Scientist: How does a small protein hold on to a helical surface where long, positively charged side chains surround glycine and alanine? The target is a TetR/AcrR family transcriptional regulator from Pseudonocardiaceae, and the binder is a 68-residue minibinder.

Target sequence: MSWRDFYARRDIMDAVLKQARGNQAATLPFEEIDRAEELFGGREQLLLALYYRWTQLLGGYLRAELVGPEDSDNSPRDESDNADRATAAWQRAHRKHPTLRAVLDAGIETYPAVLRPALEREQRMLAISAGLADPYEPVAEITRIGASFLALIRHADHVPARHSGPVGQLMRLLTPAS

Starting binder: PSLEDIKLFEKIFEEMKKILPYVLATSESEEKKLQSKKYVDLAKKYFEQGDLADAFLNAELFFDEVND

The two are predicted to dock like this:
């Protein structure tokens, strides 16, 4: 896929997300954007494409936090720093793309079997990036560690979403009240 | 990576280089200034390494940051 095609698909996804923000519901407004449904092959396929975009963005934030722009640091042995950096990267991705995350969270509720593999890939990416799991460990163990880590990230990040209207209401439902 | 994609990135990177000094000079947000510069530096680094995917990704993160 050329980078010209990449930006055309991104613009369509951004248009869908803008319309989702304008609706009072946290669900994807697929029926209101018939062209997007046709281009992606259905609501489930659109959600998978949106999850792929989220994972790409998150990967970029993770690399920016873990490696740094100057990249002269040759001492990446402090694993607690990597967990803090991965947390910061996830929170930045969420802060910069709150509607995308809200649509995906609602999509996980609506299409759990379809989106679970994508969620589990995100969880494994976080566990490995944070230094909480080794890539050579069993996949199920890496996933379990990543799920626990993501839950901690989401709990720590919950405060601003409580006051953001429909997106904030969704985030409160997905984040423990404690 | 295709020659077309390389030329596309080079055009995008020229725009990033025009925008960054303005962001550094005018933004009141230290975070925006730091992140914008980081994404320019990383986009250039990845492009020079031949990692066009990460180069384009950091360009996207840059424009997301400055348009926020």
């Amino acid at each position: 896929m050329s980078w010209r095609d990449f930006y055309a698909r991104r613009d369509i996804m951004d248009a869908v997300l803008k319309q989702a923000r304008g609706n009072q519901a946290a669900t994807l407004p697929f029926e209101e954007i018939d062209r997007a449904e046709e281009l992606f092959g259905g609501r489930e396929q659109l959600l998978l494409a949106l999850y792929y975009r989220w994972t790409q963005l998150l990967g970029g934030y993770l690399r920016a936090e873990l490696v740094g722009p100057e990249d002269s640091d040759n001492s990446p042995r402090d694993e607690s720093d990597n967990a803090d950096r991965a947390t910061a990267a996830w929170q930045r991705a969420h802060r910069k793309h709150p509607t995308l995350r809200a649509v995906l969270d609602a999509g996980i509720e609506t299409y759990p079997a379809v989106l679970r593999p994508a969620l589990e890939r995100e969880q494994r990416m976080l566990a490995i990036s944070a230094g909480l799991a080794d890539p050579y460990e069993p996949v199920a163990e890496i996933t379990r560690i990543g799920a626990s880590f993501l839950a901690l990230i989401r709990h720590a990040d919950h405060v601003p979403a409580r006051h953001s209207g429909p997106v904030g209401q969704l985030m409160r439902l997905l984040t423990p009240a404690s | 990576p295709s020659l077309e994609d390389i030329k596309l990135f080079e055009k995008i990177f020229e725009e990033m280089k025009k925008i960054l000094p303005y962001v550094l000079a005018t933004s009141e947000s230290e975070e925006k200034k730091l992140q914008s510069k980081k994404y320019v530096d990383l986009a250039k680094k990845y492009f020079e390494q031949g990692d066009l995917a990460d180069a384009f990704l950091n360009a996207e993160l840059f424009f997301d940051e400055v348009n926020d």

Colleague: It has to match both charge and shape. Every structure and effect on binding here comes from computation, not measurement. Each candidate carries swaps in the binder and is compared with the parent sequence, the best design so far.

Scientist: True or false: p.Leu8Glu with p.Lys17Gln changes binding very little.

Colleague: True, as predicted. In the binder's first helix, Leu8 rests against target Trp3, whereas Glu8 only grazes target Tyr7. Binder position 17 has no lasting contact either way. The leucine's packing seems dispensable, and the parent sequence stays.

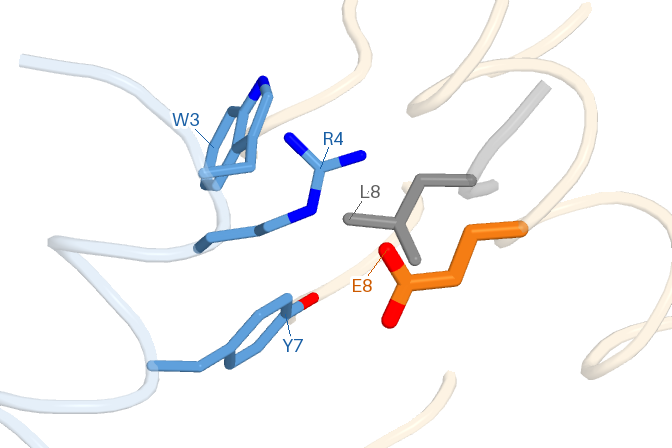
The p.Leu8Glu swap near target Trp3, Arg4 and Tyr7, with the old side chain gray, the new one orange and target residues blue. Only one of the repeated predictions is pictured each time, with dashes for its possible hydrogen bonds; the description keeps to bonds found in a majority of the models.

Scientist: p.Glu4Ala with p.Lys38Phe: keep or toss?

Colleague: Toss; predicted binding worsens. Binder Glu4 forms a salt bridge with target Arg4, and Lys38, in the binder's second helix, lies against target Ala64 and Pro69. The candidate cannot be placed reliably, so its contacts offer no explanation.

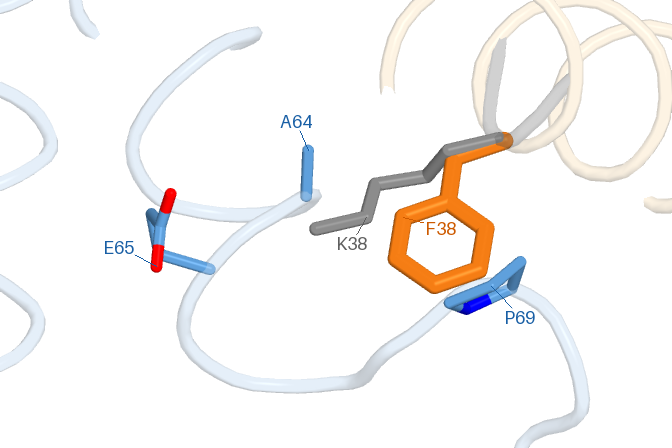
The p.Lys38Phe swap, overlaid on the parent's pose, near target Ala64, Glu65 and Pro69.

Scientist: Does p.Glu31Asp with p.Asp54Asn improve recognition of the target?

Colleague: Yes, modelled recognition improves greatly. In the second helix, binder Glu31 pairs with target Arg92 and Arg95, while the shorter Asp31 pairs with Arg92 alone. In the third, binder position 54 trades a salt bridge to target Arg63 for a hydrogen bond. Binder Leu57 also gains contact with the target's own Leu57. More salt bridges are evidently not always better, though neither swap can take sole credit. Both carry forward.

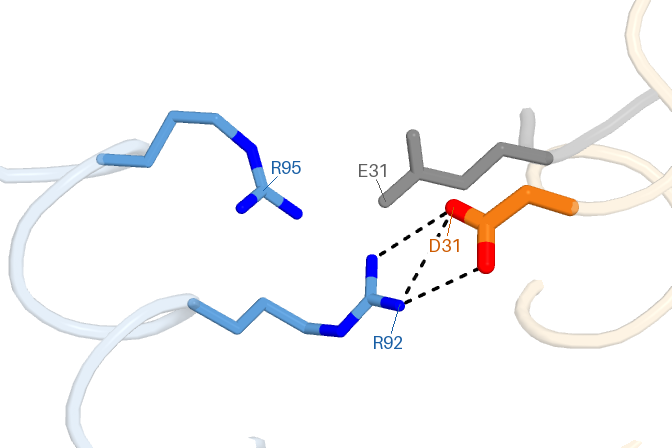
The p.Glu31Asp swap near target Arg92 and Arg95.

Scientist: p.Asp5Tyr with p.Phe56Trp would impair recognition. True?

Colleague: True, and severely in the prediction. Binder Asp5 touches target Trp3 and hydrogen-bonds to its backbone, while binder Phe56, in the third helix, sits against target Trp3 and Tyr7. Larger rings may crowd this patch, but the candidate has no trustworthy pose to confirm it.

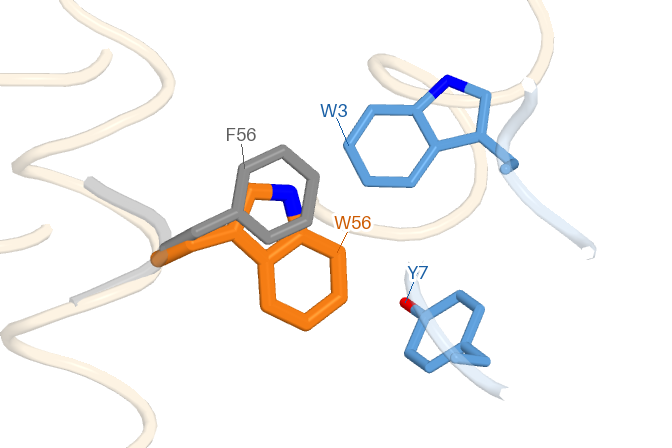
The p.Phe56Trp swap near target Trp3 and Tyr7.

Scientist: True or false: p.Gln35Met makes this a weaker binder.

Colleague: False, it is predicted to be stronger. Both side chains reach from the second helix to lie against target Arg92, and the contact between the two Leu57 residues disappears. Methionine plausibly suits the arginine's hydrocarbon stem better than a polar amide does. Met35 joins the parent sequence.

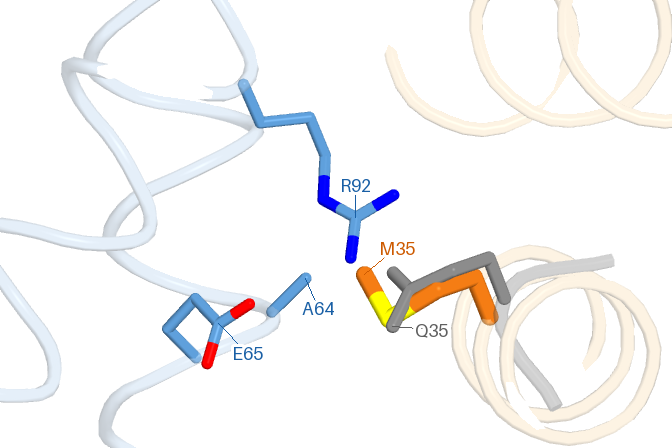
The p.Gln35Met swap near target Ala64, Glu65 and Arg92.

Scientist: Does p.Glu60Asn weaken or strengthen the grip?

Colleague: It weakens the computed grip sharply. Glu60, in the binder's third helix, forms salt bridges with target Arg10 and Arg53. Asparagine holds no steady contact, probably because it lacks both the charge and the reach.

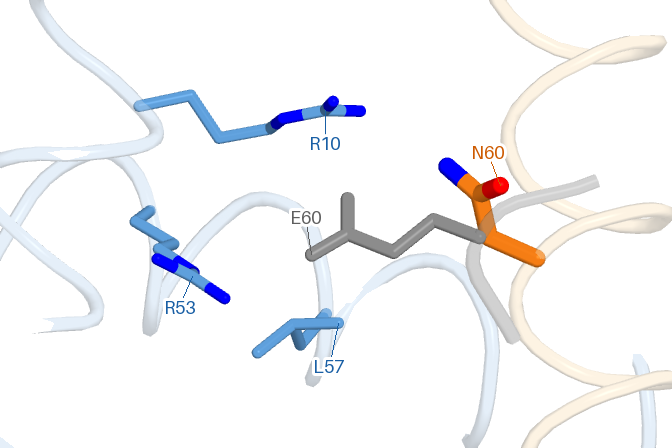
The p.Glu60Asn swap near target Arg10, Arg53 and Leu57.

Scientist: True or false: p.Leu61Phe changes binding very little.

Colleague: False; predicted binding deteriorates. Binder Leu61, in the third helix, covers target Gly60 and Tyr61. Phenylalanine keeps those partners and adds target Leu57, so lost contact is not the explanation. The rigid ring may simply fit less comfortably.

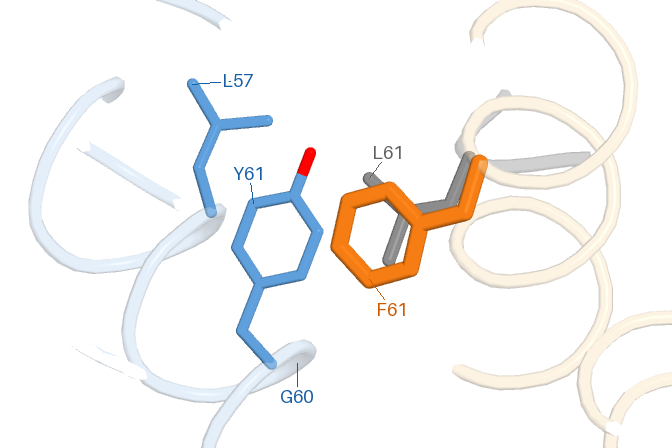
The p.Leu61Phe swap near target Leu57, Gly60 and Tyr61.

Scientist: p.Glu4Asp: keep or toss?

Colleague: Either, since modelled binding is about the same. The shorter acid loses the salt bridge to target Arg4, suggesting that this pairing contributes little. The parent sequence retains Glu4.

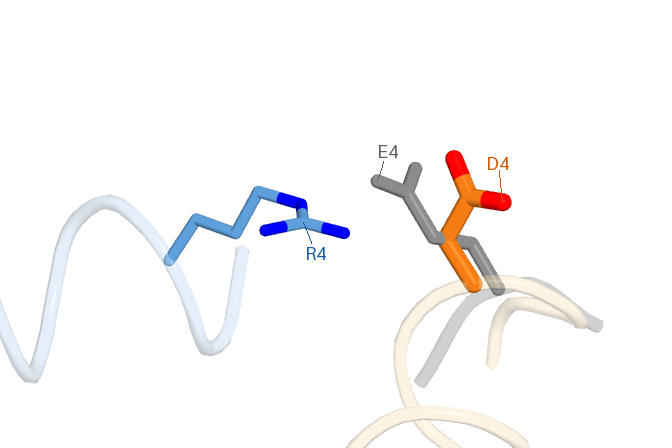
The p.Glu4Asp swap near target Arg4.

Scientist: Does p.Leu57Arg with p.Glu60Ile improve recognition?

Colleague: No, predicted recognition is far worse. Binder Leu57 normally leans on target Gln56, and binder Glu60 pairs with target Arg10 and Arg53. No dependable pose emerges, but removing an acid while adding a positive charge near arginines is a plausible cause.

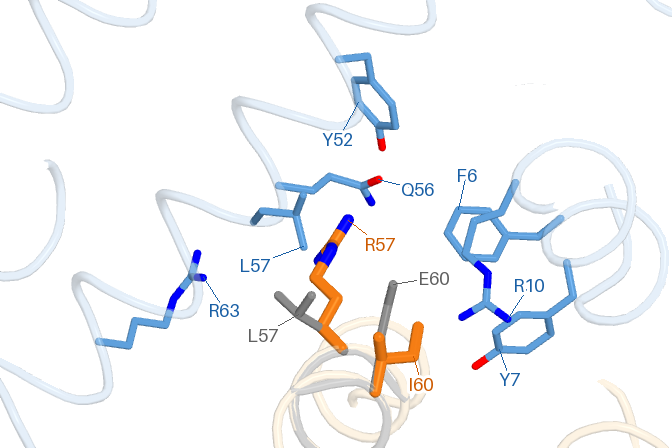
The p.Glu60Ile and p.Leu57Arg swaps, overlaid on the parent's pose, near target Arg10, Gln56, Leu57 and Arg63.

Scientist: p.Lys18Glu with p.Asp31Glu would impair recognition. True?

Colleague: True, the expected loss is large. Position 18, in the binder's first helix, has no stable target partner before or after. Binder Glu31 lies against target Arg92 and bridges to both it and Arg95, where Asp31 bridges only to Arg92. These contacts don't explain the loss. Both comparisons at position 31 point toward aspartate, but neither isolates it.

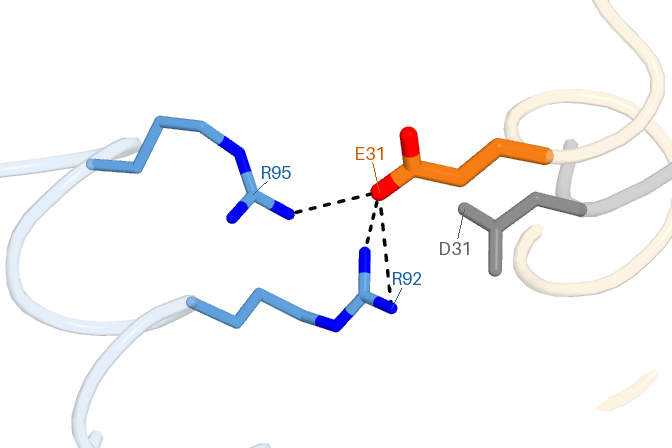
The p.Asp31Glu swap near target Arg92 and Arg95.

Scientist: True or false: p.Leu8Glu with p.Asn58Tyr makes this a weaker binder.

Colleague: False, it becomes stronger in the model. Binder position 8 now has no steady contact as either residue, and neither does Asn58 in the third helix. Tyr58, however, lies over target Gly60 and hydrogen-bonds to its backbone and to target Arg63, although binder Tyr39 leaves target Ala64. Glycine leaves the backbone accessible to a ring, so tyrosine is the likelier contributor. Both swaps carry forward.

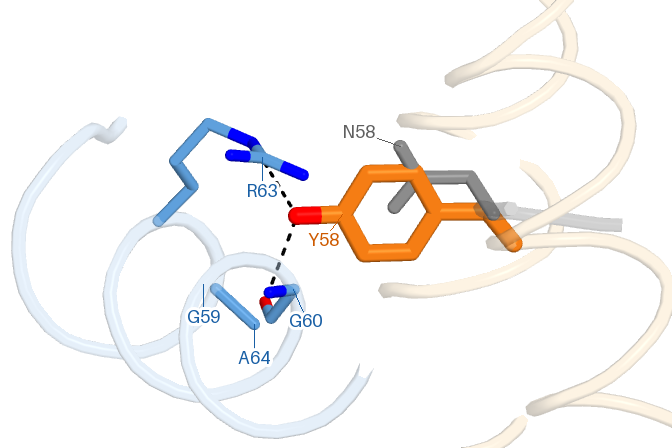
The p.Asn58Tyr swap near target Gly59, Gly60, Arg63 and Ala64.

Scientist: Does p.Tyr58Leu weaken or strengthen the grip?

Colleague: It weakens the predicted grip. Leucine merely brushes target Gly60 and loses tyrosine's hydrogen bonds, while binder Asn54 loses its bond to target Arg63. New packing by binder Tyr39, Tyr46 and Leu57 apparently fails to compensate.

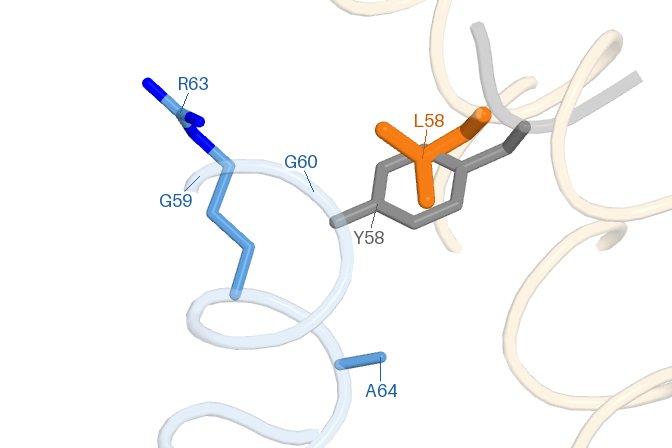
The p.Tyr58Leu swap near target Gly59, Gly60, Arg63 and Ala64.

Scientist: True or false: p.Lys38Phe with p.Tyr58Phe changes binding very little.

Colleague: False; computed binding deteriorates greatly. Binder position 38 exchanges a hydrogen bond to the backbone of target Ala64 for packing against target Ala64, Val67, Gly68 and Pro69, the last also met by binder Leu34. Binder Phe58 touches target Gly60 and Arg63 but lacks the hydroxyl to bond with them. Packing seems a poor substitute for these hydrogen bonds, though the blame cannot be divided.

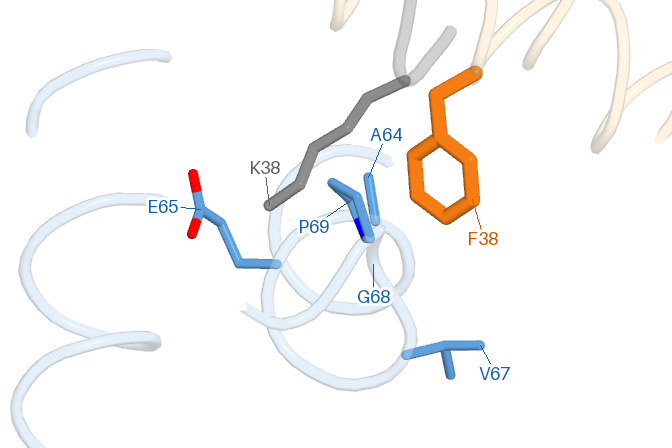
The p.Lys38Phe swap near target Ala64, Glu65, Val67, Gly68 and Pro69.

Scientist: p.Tyr39Phe with p.Glu65Gln: keep or toss?

Colleague: Toss; predicted binding is much worse. Binder Tyr39, in the second helix, skims target Tyr61, Ala64 and Arg92, while Phe39 settles against that Tyr61. In the third helix, binder position 65 goes from a salt bridge with target Lys96 to a hydrogen bond. The lost charge may matter, but so may the lost hydroxyl.

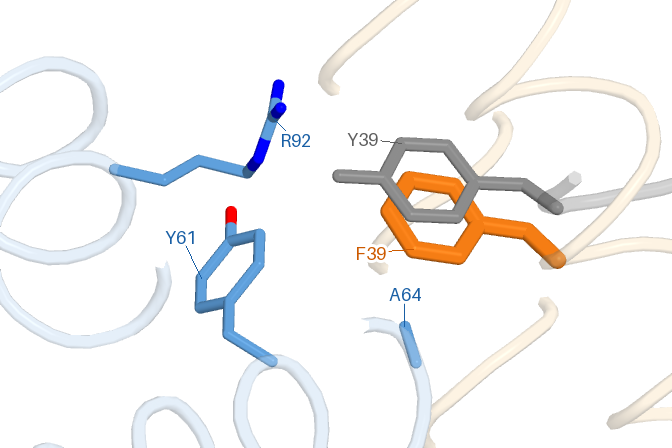
The p.Tyr39Phe swap near target Tyr61, Ala64 and Arg92.

Scientist: Does p.Glu65Trp improve recognition?

Colleague: No, modelled recognition falls steeply. Tryptophan gives up the salt bridge to target Lys96 and hardly reaches target Arg92. Binder Met35 shifts from that arginine to target Ala64, and binder Tyr39 and Tyr46 gain contacts. With the previous candidate, this suggests that position 65 needs its negative charge.

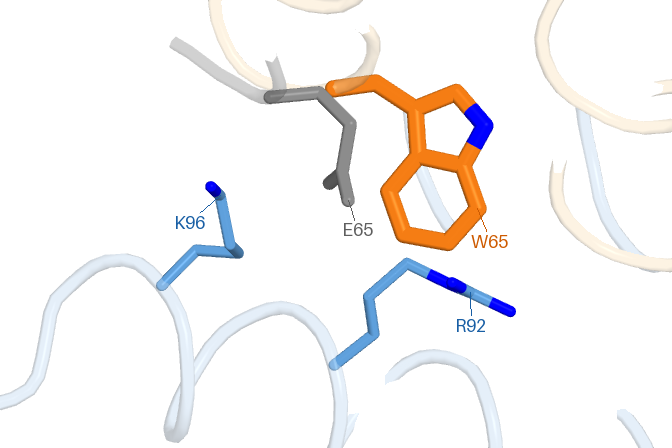
The p.Glu65Trp swap near target Arg92 and Lys96.

Scientist: p.Tyr58His would impair recognition. True?

Colleague: Not true; predicted recognition stays steady. Histidine still covers target Gly60 and bonds to its backbone, while touching target Arg63 without a hydrogen bond. Binder Tyr39, Tyr46 and Leu57 gain the same packing as with leucine, so a ring that bonds to the backbone looks like the useful feature. The parent sequence keeps Tyr58.

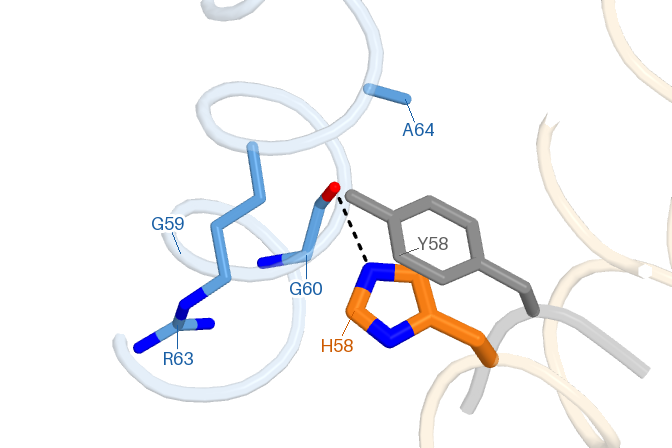
The p.Tyr58His swap near target Gly59, Gly60, Arg63 and Ala64.

Scientist: True or false: p.Met35Leu makes this a weaker binder.

Colleague: False; its computed binding barely shifts. Leucine rests on target Arg92 as methionine does, and the two Leu57 residues meet again. This fits a preference for a nonpolar side chain here. Met35 stays.

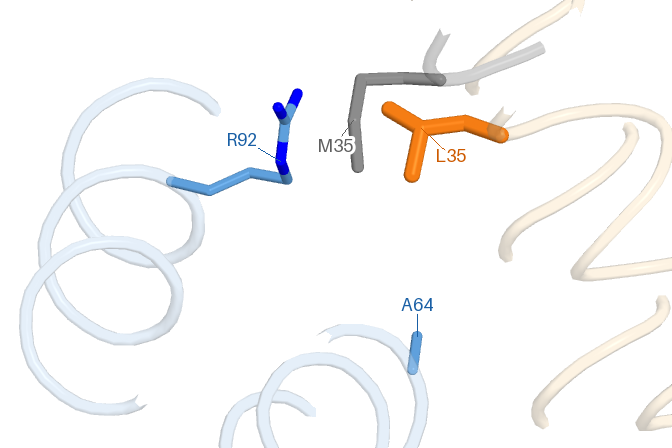
The p.Met35Leu swap near target Ala64 and Arg92.

Scientist: Which design is best overall?

Colleague: The one carrying p.Leu8Glu, p.Glu31Asp, p.Gln35Met, p.Asp54Asn and p.Asn58Tyr. It is predicted to bind far better than the start, with a confidently modelled interface.

Final binder: PSLEDIKEFEKIFEEMKKILPYVLATSESEDKKLMSKKYVDLAKKYFEQGDLANAFLYAELFFDEVND

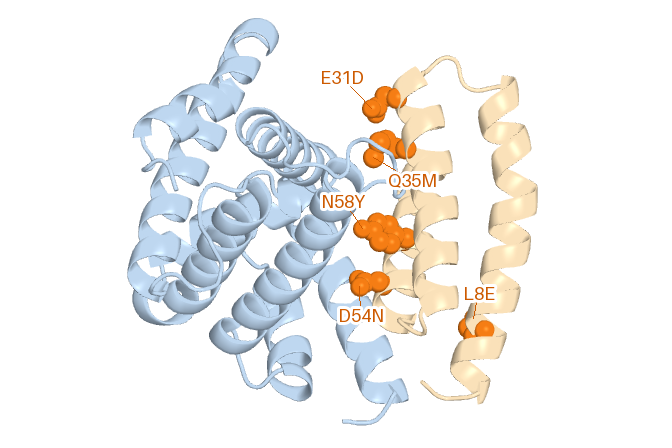
The whole final complex, with the target pale blue, the binder pale orange and side chains that differ from the start as orange spheres.

Scientist: What does this target want from a binder?

Colleague: The predictions favor an interface carried by the binder's second and third helices, with acids facing positive charges: binder Asp31 at target Arg92, binder Glu60 at target Arg53, and binder Glu65 and Asp68 at target Lys96. They favor methionine or leucine at binder position 35, leucine over phenylalanine at 61, and tyrosine or histidine at 58 to bond with the backbone of target Gly60. Binder Lys38 and Leu42 engage target Ala64, and binder Asn54 bonds to target Arg63, though their separate worth is untested.

The predictions argue against removing the acids at binder positions 60 and 65 and, less certainly, against adding bulk near target Trp3 or trading backbone hydrogen bonds for extra packing.